# Shaping a minibinder against a Legionellaceae protein

The surface this binder covers at the outset is the strand at the C-terminal end of its target, a putative cyclic nucleotide-binding protein from Legionellaceae, or possibly one domain of it. The binder is a 66-residue miniprotein. All structures and outcomes described here come from computation, and none has been measured in an experiment.

Target sequence: MDTINSLSQIDKIPMLSRASIFTGVGFIEQKMLADKCTVVAYKPEETVIEQGEIGDRLYIIIKGTVEVCVKTNSKGWKRINTLGPGDVFGEIAILRNIRRTARIVTITACQFLTINAKDFLDVYQYFPARARDNIQLVVAKRLQESGVYVRM

Starting binder: MRTYFVWVPKKDAELFDRILEEREEVDLTGVEIQRYDDDPEGVQYILIALSEEDMRQLQRVFRRRR

The two are predicted to dock like this:
């Protein structure tokens, strides 16, 4: 993982606006998010999120493709989804306060915007109510598609 | 009906296996069970098409018998 520090706040706002999960988030709130985001780069076949970890960040894909995997056998992982530019991952753990339900691995070289949970939630409280409702609806649908993680 | 990703510590996995096999206290009709024992610290199960009520019952039985 390499941090890219060359993008300005202005450059990050268009990248945030492409994320459909943030539909209805106002320009002021997008600027607030941009101020807290950093750009990071990953090589192909690098792990970004490990299954079972406490989620402390979310990611927005700027470039590249990732696979969403769950552990299935001795050393095997099953791909259950792939995500590309404009998609967000890592949001379920933060918004529902649960452990990561999957492993996220890069397929190609990737660039992400990333923001830690505290900074995201600090800005999230200022989102218009309709935008927060939409985000929660999307999260609920994704949780339904991904399943539920339970540690016995 | 949901898909549950269940992780059980290695020391308790044999018990959990017995609960799933016995099916005496939890109705698992129609549930697909996949078992993955590739982590030295625990066993992962994927329980497909399990109701919330049945998952809660499974947790209750496991806690009682552990």
């Amino acid at each position: 993982m390499d941090t890219i520090n060359s993008l300005s706040q202005i450059d990050k706002i268009p990248m945030l606006s492409r994320a459909s999960i943030f539909t209805g988030v106002g320009f002021i709130e997008q600027k607030m998010l941009a101020d807290k985001c950093t750009v990071v780069a990953y090589k192909p076949e690098e792990t970004v999120i490990e299954q079972g970890e406490i989620g402390d960040r979310l990611y927005i894909i700027i470039k590249g493709t990732v696979e969403v995997c769950v552990k299935t056998n001795s050393k095997g992982w099953k791909r259950i989804n792939t995500l590309g530019p404009g998609d967000v991952f890592g949001e379920i753990a933060i918004l529902r306060n649960i452990r990561r339900t999957a492993r996220i691995v890069t397929i190609t070289a990737c660039q992400f915007l990333t923001i830690n949970a505290k900074d995201f939630l600090d800005v999230y409280q200022y989102f218009p109510a309709r935008a927060r409702d939409n985000i929660q609806l999307v999260v609920a649908k994704r949780l339904q598609e991904s399943g539920v993680y339970v540690r016995m | 009906m949901r898909t549950y990703f269940v992780w059980v510590p290695k020391k308790d996995a044999e018990l959990f296996d017995r609960i799933l096999e016995e099916r005496e206290e939890v109705d698992l009709t129609g549930v697909e069970i996949q078992r993955y024992d590739d982590d030295p610290e625990g066993v992962q199960y994927i329980l497909i098409a399990l109701s919330e009520e049945d998952m809660r019952q499974l947790q209750r039985v496991f806690r009682r018998r552990r």

The binder's first strand runs alongside the target's strand, with Thr3, Phe5 and Trp7 forming backbone hydrogen bonds to target Val148, Val150 and Met152. Binder Val6, Val8, Phe16, Gln59 and Phe62 gather around the target's last residue, Met152. Each step makes substitutions in the best design so far and is compared with it.

## Step 1

What happens when binder Tyr4 goes to Ile, Tyr36 to Ser and Met55 to Leu?

Result: The variant scores below the starting design and has no reliable bound arrangement. Tyr4, in the first strand, originally rests on target Val148, and Met55, in the second helix, on Val150. Tyr36, in the second strand, has no lasting contact. Trimming two aromatic rings could weaken the sheet or its fit, but the three substitutions cannot be separated.

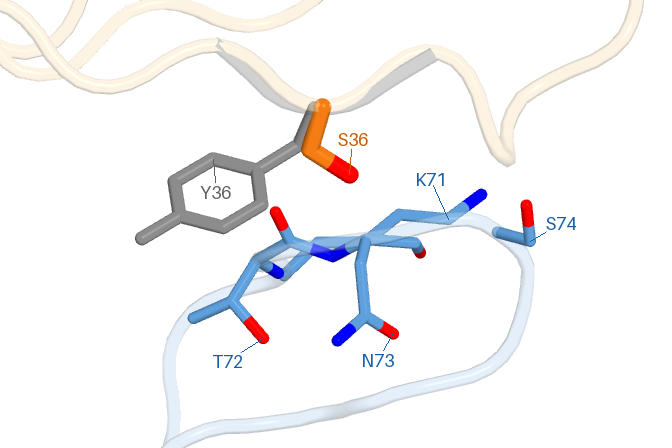
Tyr36 to Ser, overlaid on the earlier pose near target Lys71 to Ser74, with the old side chain gray, the new one orange and the target blue. In every panel, a dashed line is a polar contact in that particular model; some don't hold up in repeat predictions, and the text doesn't count them.

## Step 2

How does the binder fare with Phe5 to Tyr and Gln44 to Arg?

Result: The modelled interface improves greatly, and both substitutions are carried forward. Tyr5 keeps the strand pairing and the contacts with target Gly147 and Tyr149, adds Thr101 and Leu143, and hydrogen-bonds to Ser146. Arg44, in the third strand, grazes target Arg96 to Ile98, where Gln44 had no stable contact.

The binder also shifts, bringing its Met1 against target Thr72 and Asn73 and its Gln34 against Arg99. A ring with a hydroxyl plausibly suits this partly polar site, though neither substitution is tested alone.

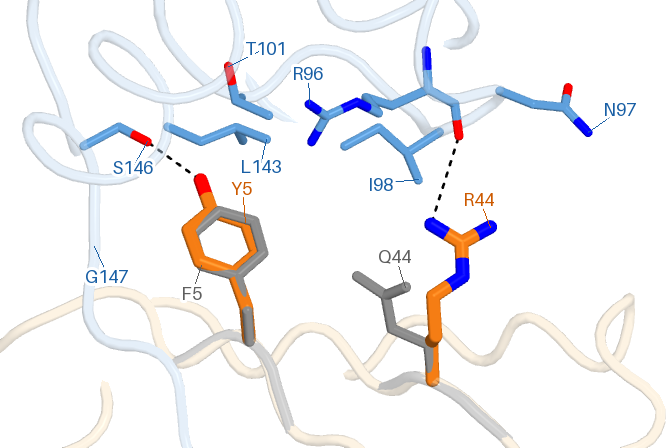
Phe5 to Tyr and Gln44 to Arg, with the old binder overlaid on the new pose, near target Arg96 to Ile98, Thr101, Leu143 and Ser146.

## Step 3

What follows from Arg2 to Lys together with Gln34 to Glu?

Result: This pair is expected to hurt. In the N-terminal loop, Arg2 skims target Gly147 and Val148, while Lys2 skims only Val148. Glu34, in the second strand, loses touch with target Arg99 despite their opposite charges, and binder Ile48 leaves Gln51. A complementary charge does not guarantee a contact.

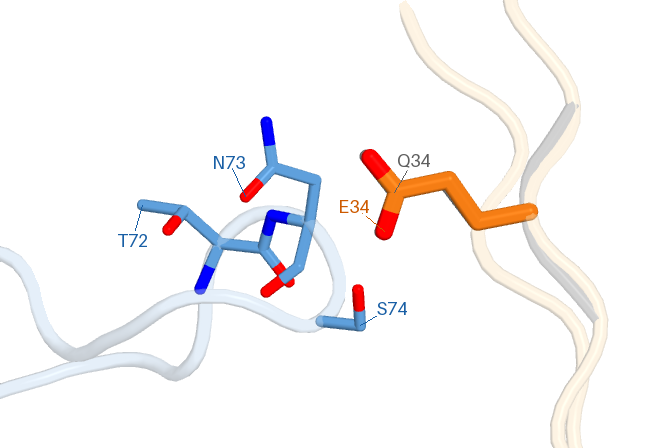
Gln34 to Glu, with the old binder overlaid on the new pose, near target Thr72, Asn73 and Ser74.

## Step 4

What does Gln34 to Ser do on its own?

Result: The design scores far below the best design so far. The short serine only brushes target Arg99, which glutamine lies against. Contacts appear elsewhere, with binder Tyr36 meeting Arg99 and Asp38 and Arg44 hydrogen-bonding to Asn97, but they do not compensate. Glutamine's reach seems to matter.

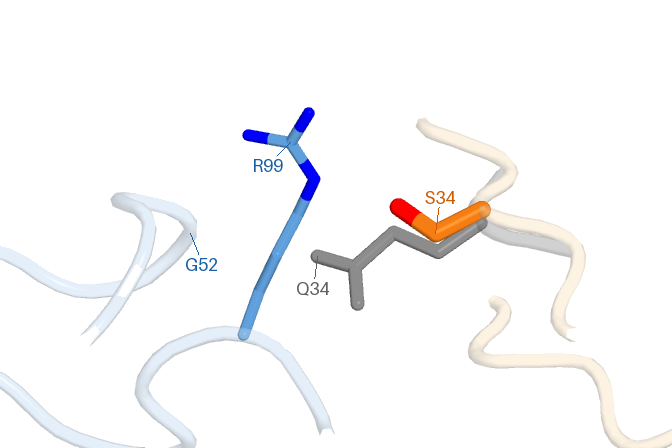
Gln34 to Ser beside target Gly52 and Arg99.

## Step 5

What is the effect of Tyr5 to Ala?

Result: The modelled interface deteriorates sharply. Ala5 touches target Leu143 and Glu145, but loses Thr101, Gly147, Tyr149, the hydrogen bond to Ser146 and the backbone pairing with Val148 and Val150. Binder Met1 also leaves Thr72 and Asn73, although Glu32, Gln34 and Ile48 find new contacts. The ring probably both fills this site and holds the strand in register.

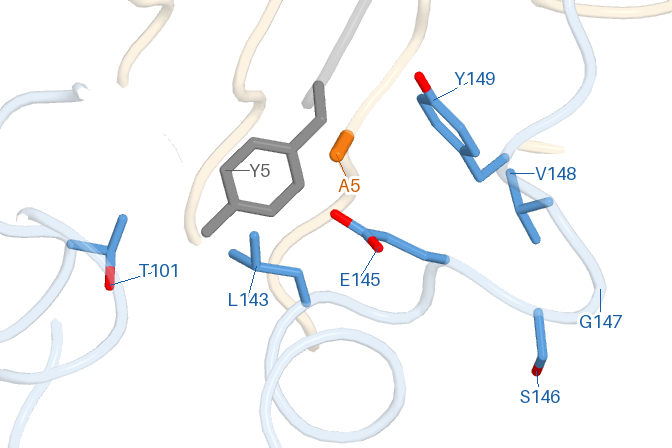
Tyr5 to Ala among target Thr101, Leu143 and Glu145 to Tyr149.

## Step 6

How do Met1 to Arg, Val6 to Pro and Glu32 to Asp work together?

Result: They are predicted to be very harmful. Arg1 gives up methionine's contacts with target Thr72 and Asn73, and Asp32 loses a faint contact with Gly52. Pro6 still touches Met152, but proline lacks a backbone NH and generally fits poorly within a strand. Any of the three could contribute.

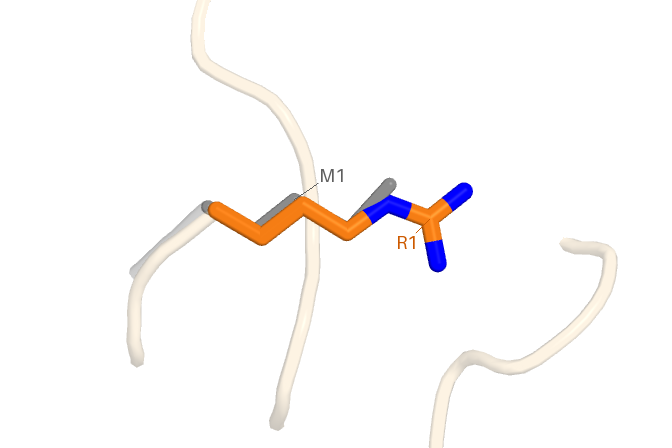
Met1 to Arg, with the old binder overlaid on the new pose and no target residue near enough to draw.

## Step 7

What comes of Gln34 to Phe combined with Arg44 to Asp?

Result: The variant scores far below the best design so far, and its position on the target is uncertain. A nonpolar ring replaces the amide beside target Arg99, and the charge near Arg96 to Ile98 is reversed. With no dependable new contacts to inspect, the cause stays open.

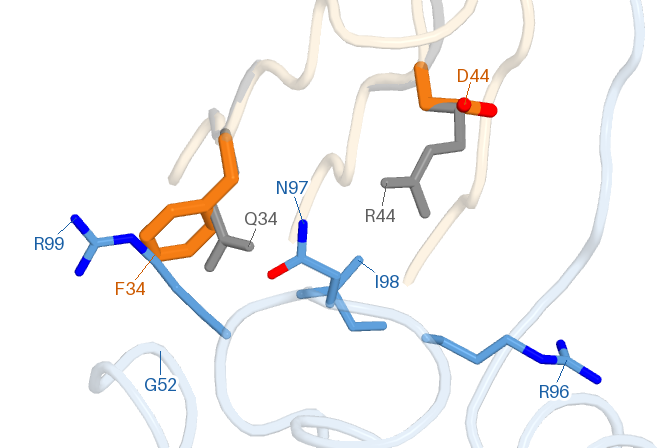
Arg44 to Asp and Gln34 to Phe, overlaid on the earlier pose near target Gly52 and Arg96 to Arg99.

## Step 8

How does the design respond to Pro9 to Glu and Tyr36 to Ala?

Result: A large deterioration is predicted, with no trustworthy placement of the binder. Pro9 only grazes target Met152, whereas Tyr36 by now leans on Ile98 and hydrogen-bonds to the backbone of Arg99. Alanine's side chain can supply neither interaction, a plausible cause, though replacing the proline may also disturb the end of the first strand.

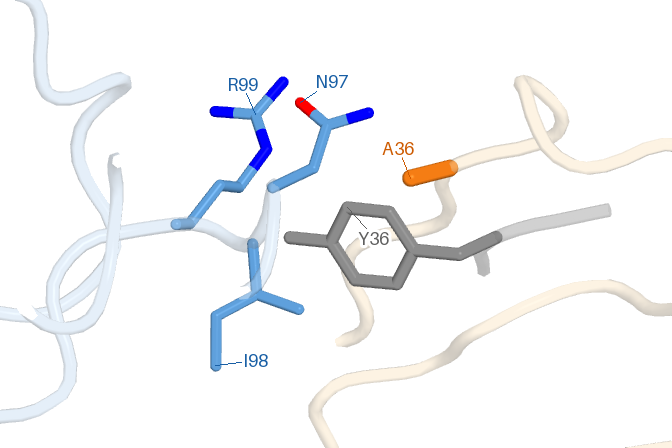
Tyr36 to Ala beside target Asn97, Ile98 and Arg99.

## Step 9

What does Thr3 to Gln do in the first strand?

Result: It is predicted to be helpful and joins the best design so far. Gln3 keeps threonine's hydrogen bond to target Gln51 and its backbone pairing with Val148, and adds hydrogen bonds to the backbones of Thr101 and Ser146. The longer side chain, whose amide can both donate and accept, appears to bridge separate segments of the target.

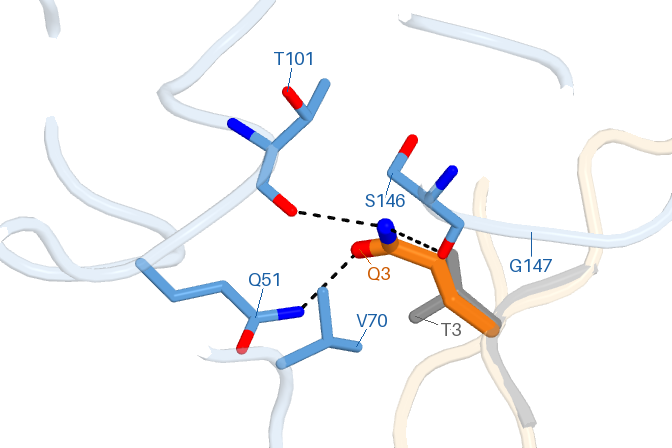
Thr3 to Gln among target Gln51, Val70, Thr101, Ser146 and Gly147.

## Step 10

What happens with Gln3 to Phe and Gln34 to Asp?

Result: The pair is expected to hurt badly. Phe3 stays paired with target Val148 and sits against Gln51 and Thr101, but forms none of glutamine's side-chain hydrogen bonds. Asp34 keeps contact with Arg99 and gains a salt bridge to it. Meanwhile binder Met1 leaves Thr72, Tyr4 leaves Val150 and Tyr36 loses its bond to Arg99. The salt bridge apparently cannot offset these losses.

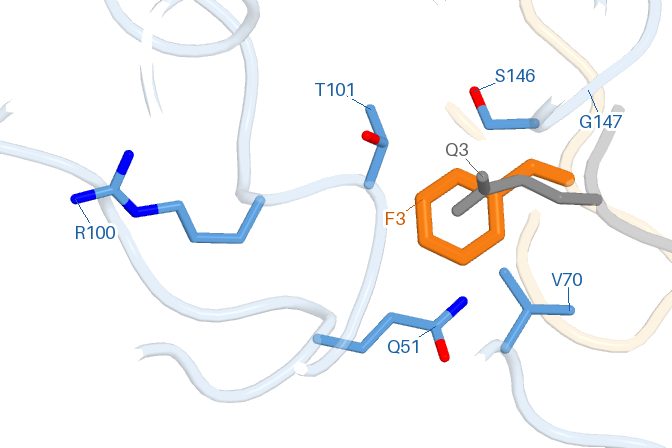
Gln3 to Phe among target Gln51, Val70, Thr101 and Ser146.

## Step 11

How does Gln34 to Arg fare alone?

Result: The modelled interface deteriorates greatly, leaving no convincing bound pose. Where neutral glutamine lies against target Arg99, the substitution brings a longer, positively charged side chain. Repulsion or crowding is a reasonable inference.

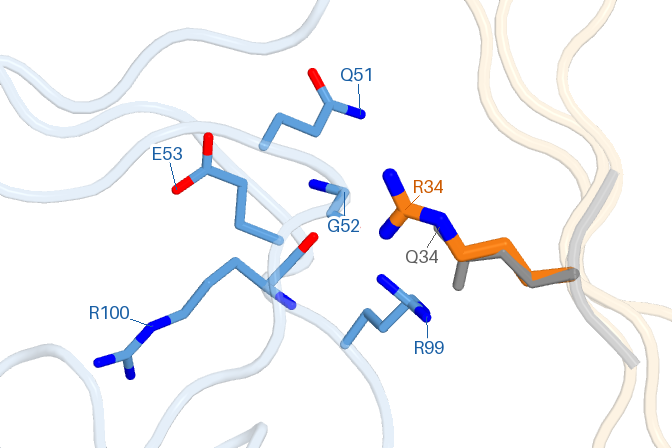
Gln34 to Arg, overlaid on the earlier pose near target Gln51 to Glu53, Arg99 and Arg100.

## Step 12

What is the outcome of Met1 to Ser, Trp7 to Gln and Glu32 to Leu?

Result: This combination scores below the best design so far. Ser1 stays against target Thr72 and hydrogen-bonds to its backbone, but loses Asn73. Gln7 preserves the pairing with Val150 and Met152, yet lacks tryptophan's contact with Arg151. Leu32 no longer skims Gly52. Aromatic rings often lie well against arginine, so losing the indole may account for part of the drop.

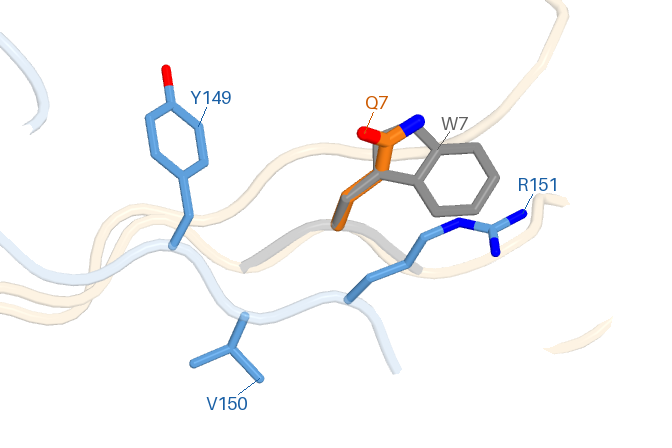
Trp7 to Gln beside target Tyr149, Val150 and Arg151.

## Step 13

What does Val6 to Ile change?

Result: It is predicted to be harmless, scoring about the same, and Val6 is retained. Both side chains touch target Met152, and binder Arg2 settles against Val148 in the variant. Isoleucine shares valine's branching at the beta carbon, which suits a strand, and its extra carbon seems to be tolerated.

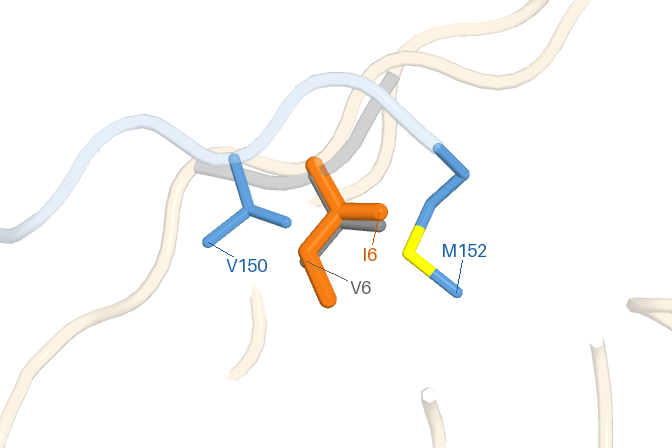
Val6 to Ile beside target Val150 and Met152.

## Step 14

And what does Val6 to Leu change?

Result: The variant scores far below the best design so far. Leu6 touches target Val150 as well as Met152, and binder Met55 also reaches Met152. However, binder Met1 leaves Thr72, Gln3 loses its bond to Ser146 and Tyr4 leaves Val150. Leucine and isoleucine are the same size, so shape is the likely issue: branching farther from the backbone may displace the strand.

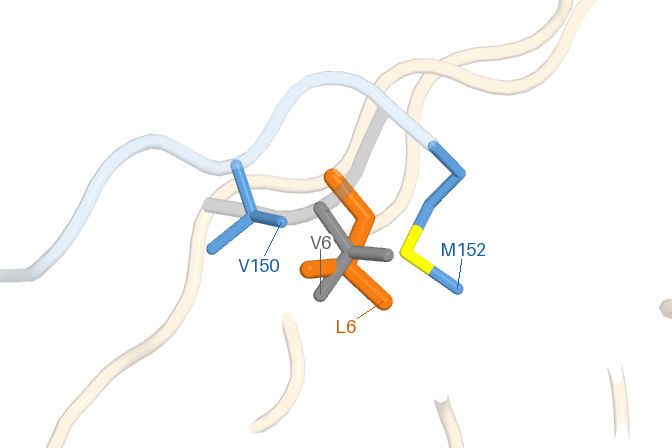
Val6 to Leu beside target Val150 and Met152.

## Step 15

What is the effect of Phe16 to Ile in the first helix?

Result: It is predicted to be very harmful, and the binder finds no dependable position. Phe16 is one of the side chains surrounding target Met152, and aromatic rings make good partners for methionine. The smaller, branched isoleucine may leave a gap there or unsettle the binder's core.

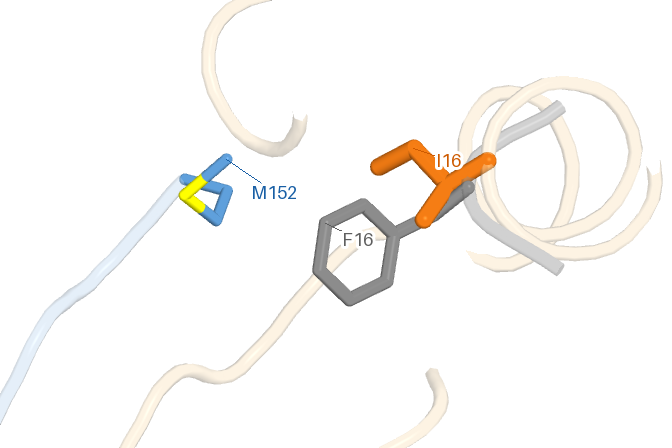
Phe16 to Ile, overlaid on the earlier pose near target Met152.

## Step 16

How does Gln34 to Tyr compare?

Result: The modelled interface deteriorates. Tyr34 still lies against target Arg99, while binder Gln3 gains contact with Thr101 and Glu32 forms a salt bridge with Lys71. These contacts do not explain the decline.

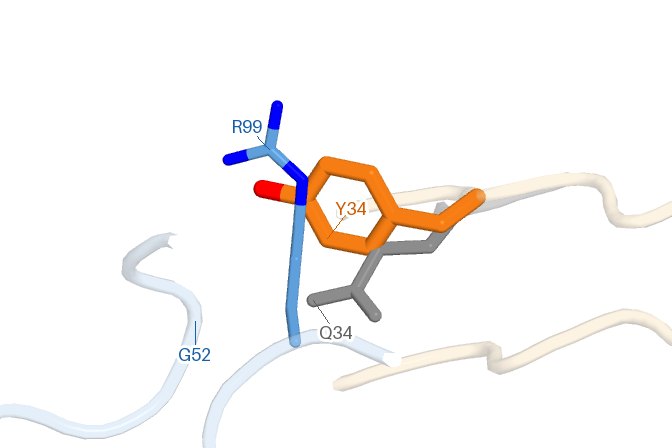
Gln34 to Tyr beside target Gly52 and Arg99.

## Step 17

What follows from Arg2 to Thr, Phe62 to Met and Arg66 to Gln?

Result: The variant scores above the best design so far, and all three substitutions are kept. Where Arg2 only skims target Gly147 and Val148, Thr2 rests on Thr72 and hydrogen-bonds to the backbone of Lys71. Binder Met1 moves from Thr72 and Asn73 to Ser146, Gly147 and Val148, and Tyr4 leaves Val150.

Met62, in the second helix, maintains the contact with target Met152. Gln66 hydrogen-bonds to that residue's backbone, which Arg66 by this stage hardly reaches. Both ends of the binder seem better seated, but the credit cannot be divided.

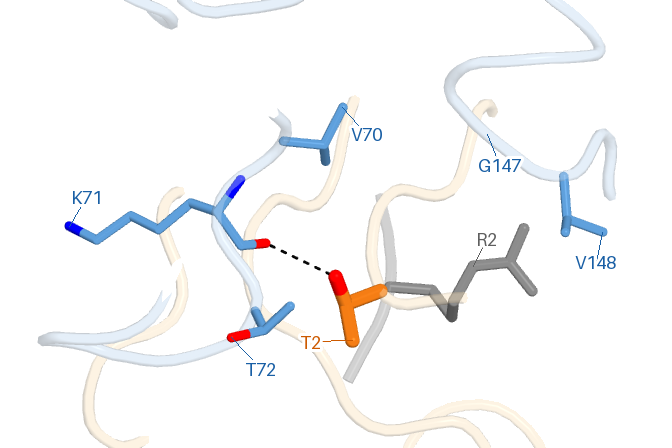
Arg2 to Thr near target Val70 to Thr72, Gly147 and Val148.

## Step 18

What happens with Thr2 to Arg and Trp7 to Tyr?

Result: The pair is expected to hurt. Arg2 gives up target Lys71 and Thr72 and again only grazes Gly147 and Val148, while binder Met1 swings from Ser146, Gly147 and Val148 back to Asn73. Binder Tyr4 regains Val150, and Arg44 bonds to the backbone of Arg96. Tyr7 keeps tryptophan's pairing and its contact with Arg151, so position 2 is the likelier cause, though it is not isolated.

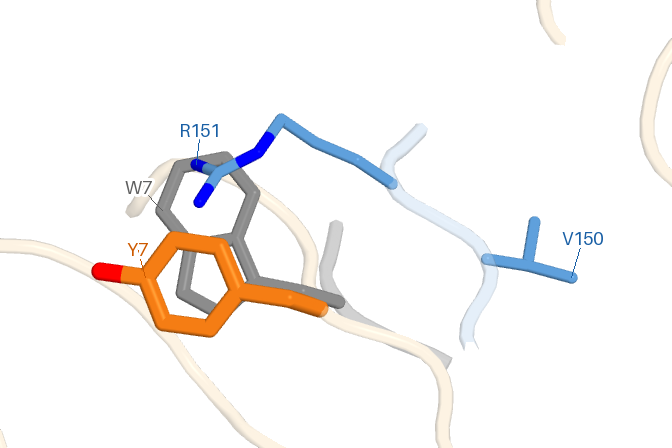
Trp7 to Tyr beside target Val150 and Arg151.

## Step 19

How do Phe16 to Trp and Gln66 to Glu affect the design?

Result: The modelled interface deteriorates severely, with no credible docking arrangement. Both original residues contact target Met152, Phe16 by packing and Gln66 through a backbone hydrogen bond. Tryptophan may crowd the site, and glutamate could be repelled by the carboxylate that ends the modelled target chain. Either could be responsible.

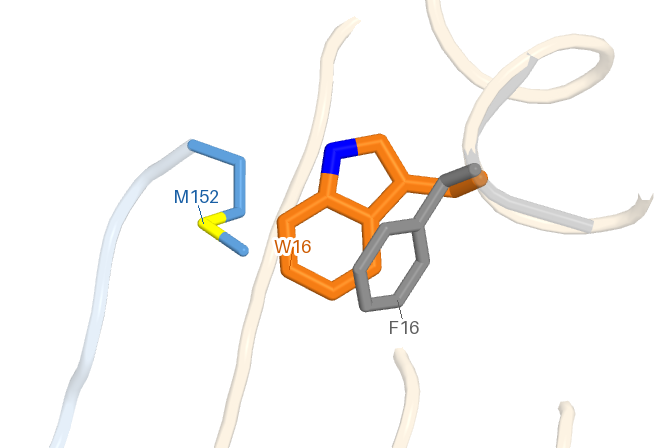
Phe16 to Trp, overlaid on the earlier pose near target Met152.

## The best design overall

The design from step 17 scores far above the start and has a confidently predicted interface. It carries Arg2 to Thr, Thr3 to Gln, Phe5 to Tyr, Gln44 to Arg, Phe62 to Met and Arg66 to Gln.

Final binder: MTQYYVWVPKKDAELFDRILEEREEVDLTGVEIQRYDDDPEGVRYILIALSEEDMRQLQRVMRRRQ

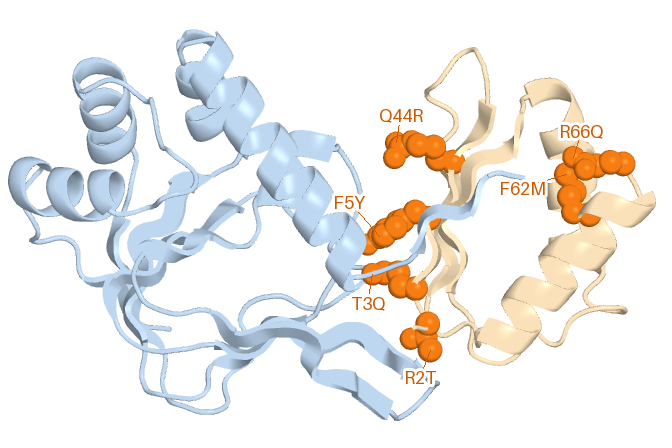
The whole final complex, with the target pale blue, the binder pale orange and side chains that differ from the start as orange spheres.

## What this target wants from a binder

The predictions favor a strand paired with target Val148, Val150 and Met152, with side chains that reach into the neighboring surface. Single substitutions support glutamine at binder position 3, bonding to Gln51, Thr101 and Ser146; a large side chain such as tyrosine at 5, against Leu143 and Tyr149; and beta-branched valine or isoleucine at 6. They also favor Phe16 beside Met152 and Gln34 against Arg99.

With less certainty, because the evidence comes from combined substitutions, they favor binder Thr2 near Lys71 and Thr72, an aromatic residue at 7 against Arg151, Tyr36 against Ile98, and Met62 and Gln66 at Met152.

The substitutions to avoid, by these predictions, are alanine at 5, leucine at 6, isoleucine at 16, and serine, arginine or tyrosine at 34. Variants with an acidic residue at 34 also score lower, even with a salt bridge. Several lower-scoring variants gain contacts, so a new contact is best weighed against what it displaces.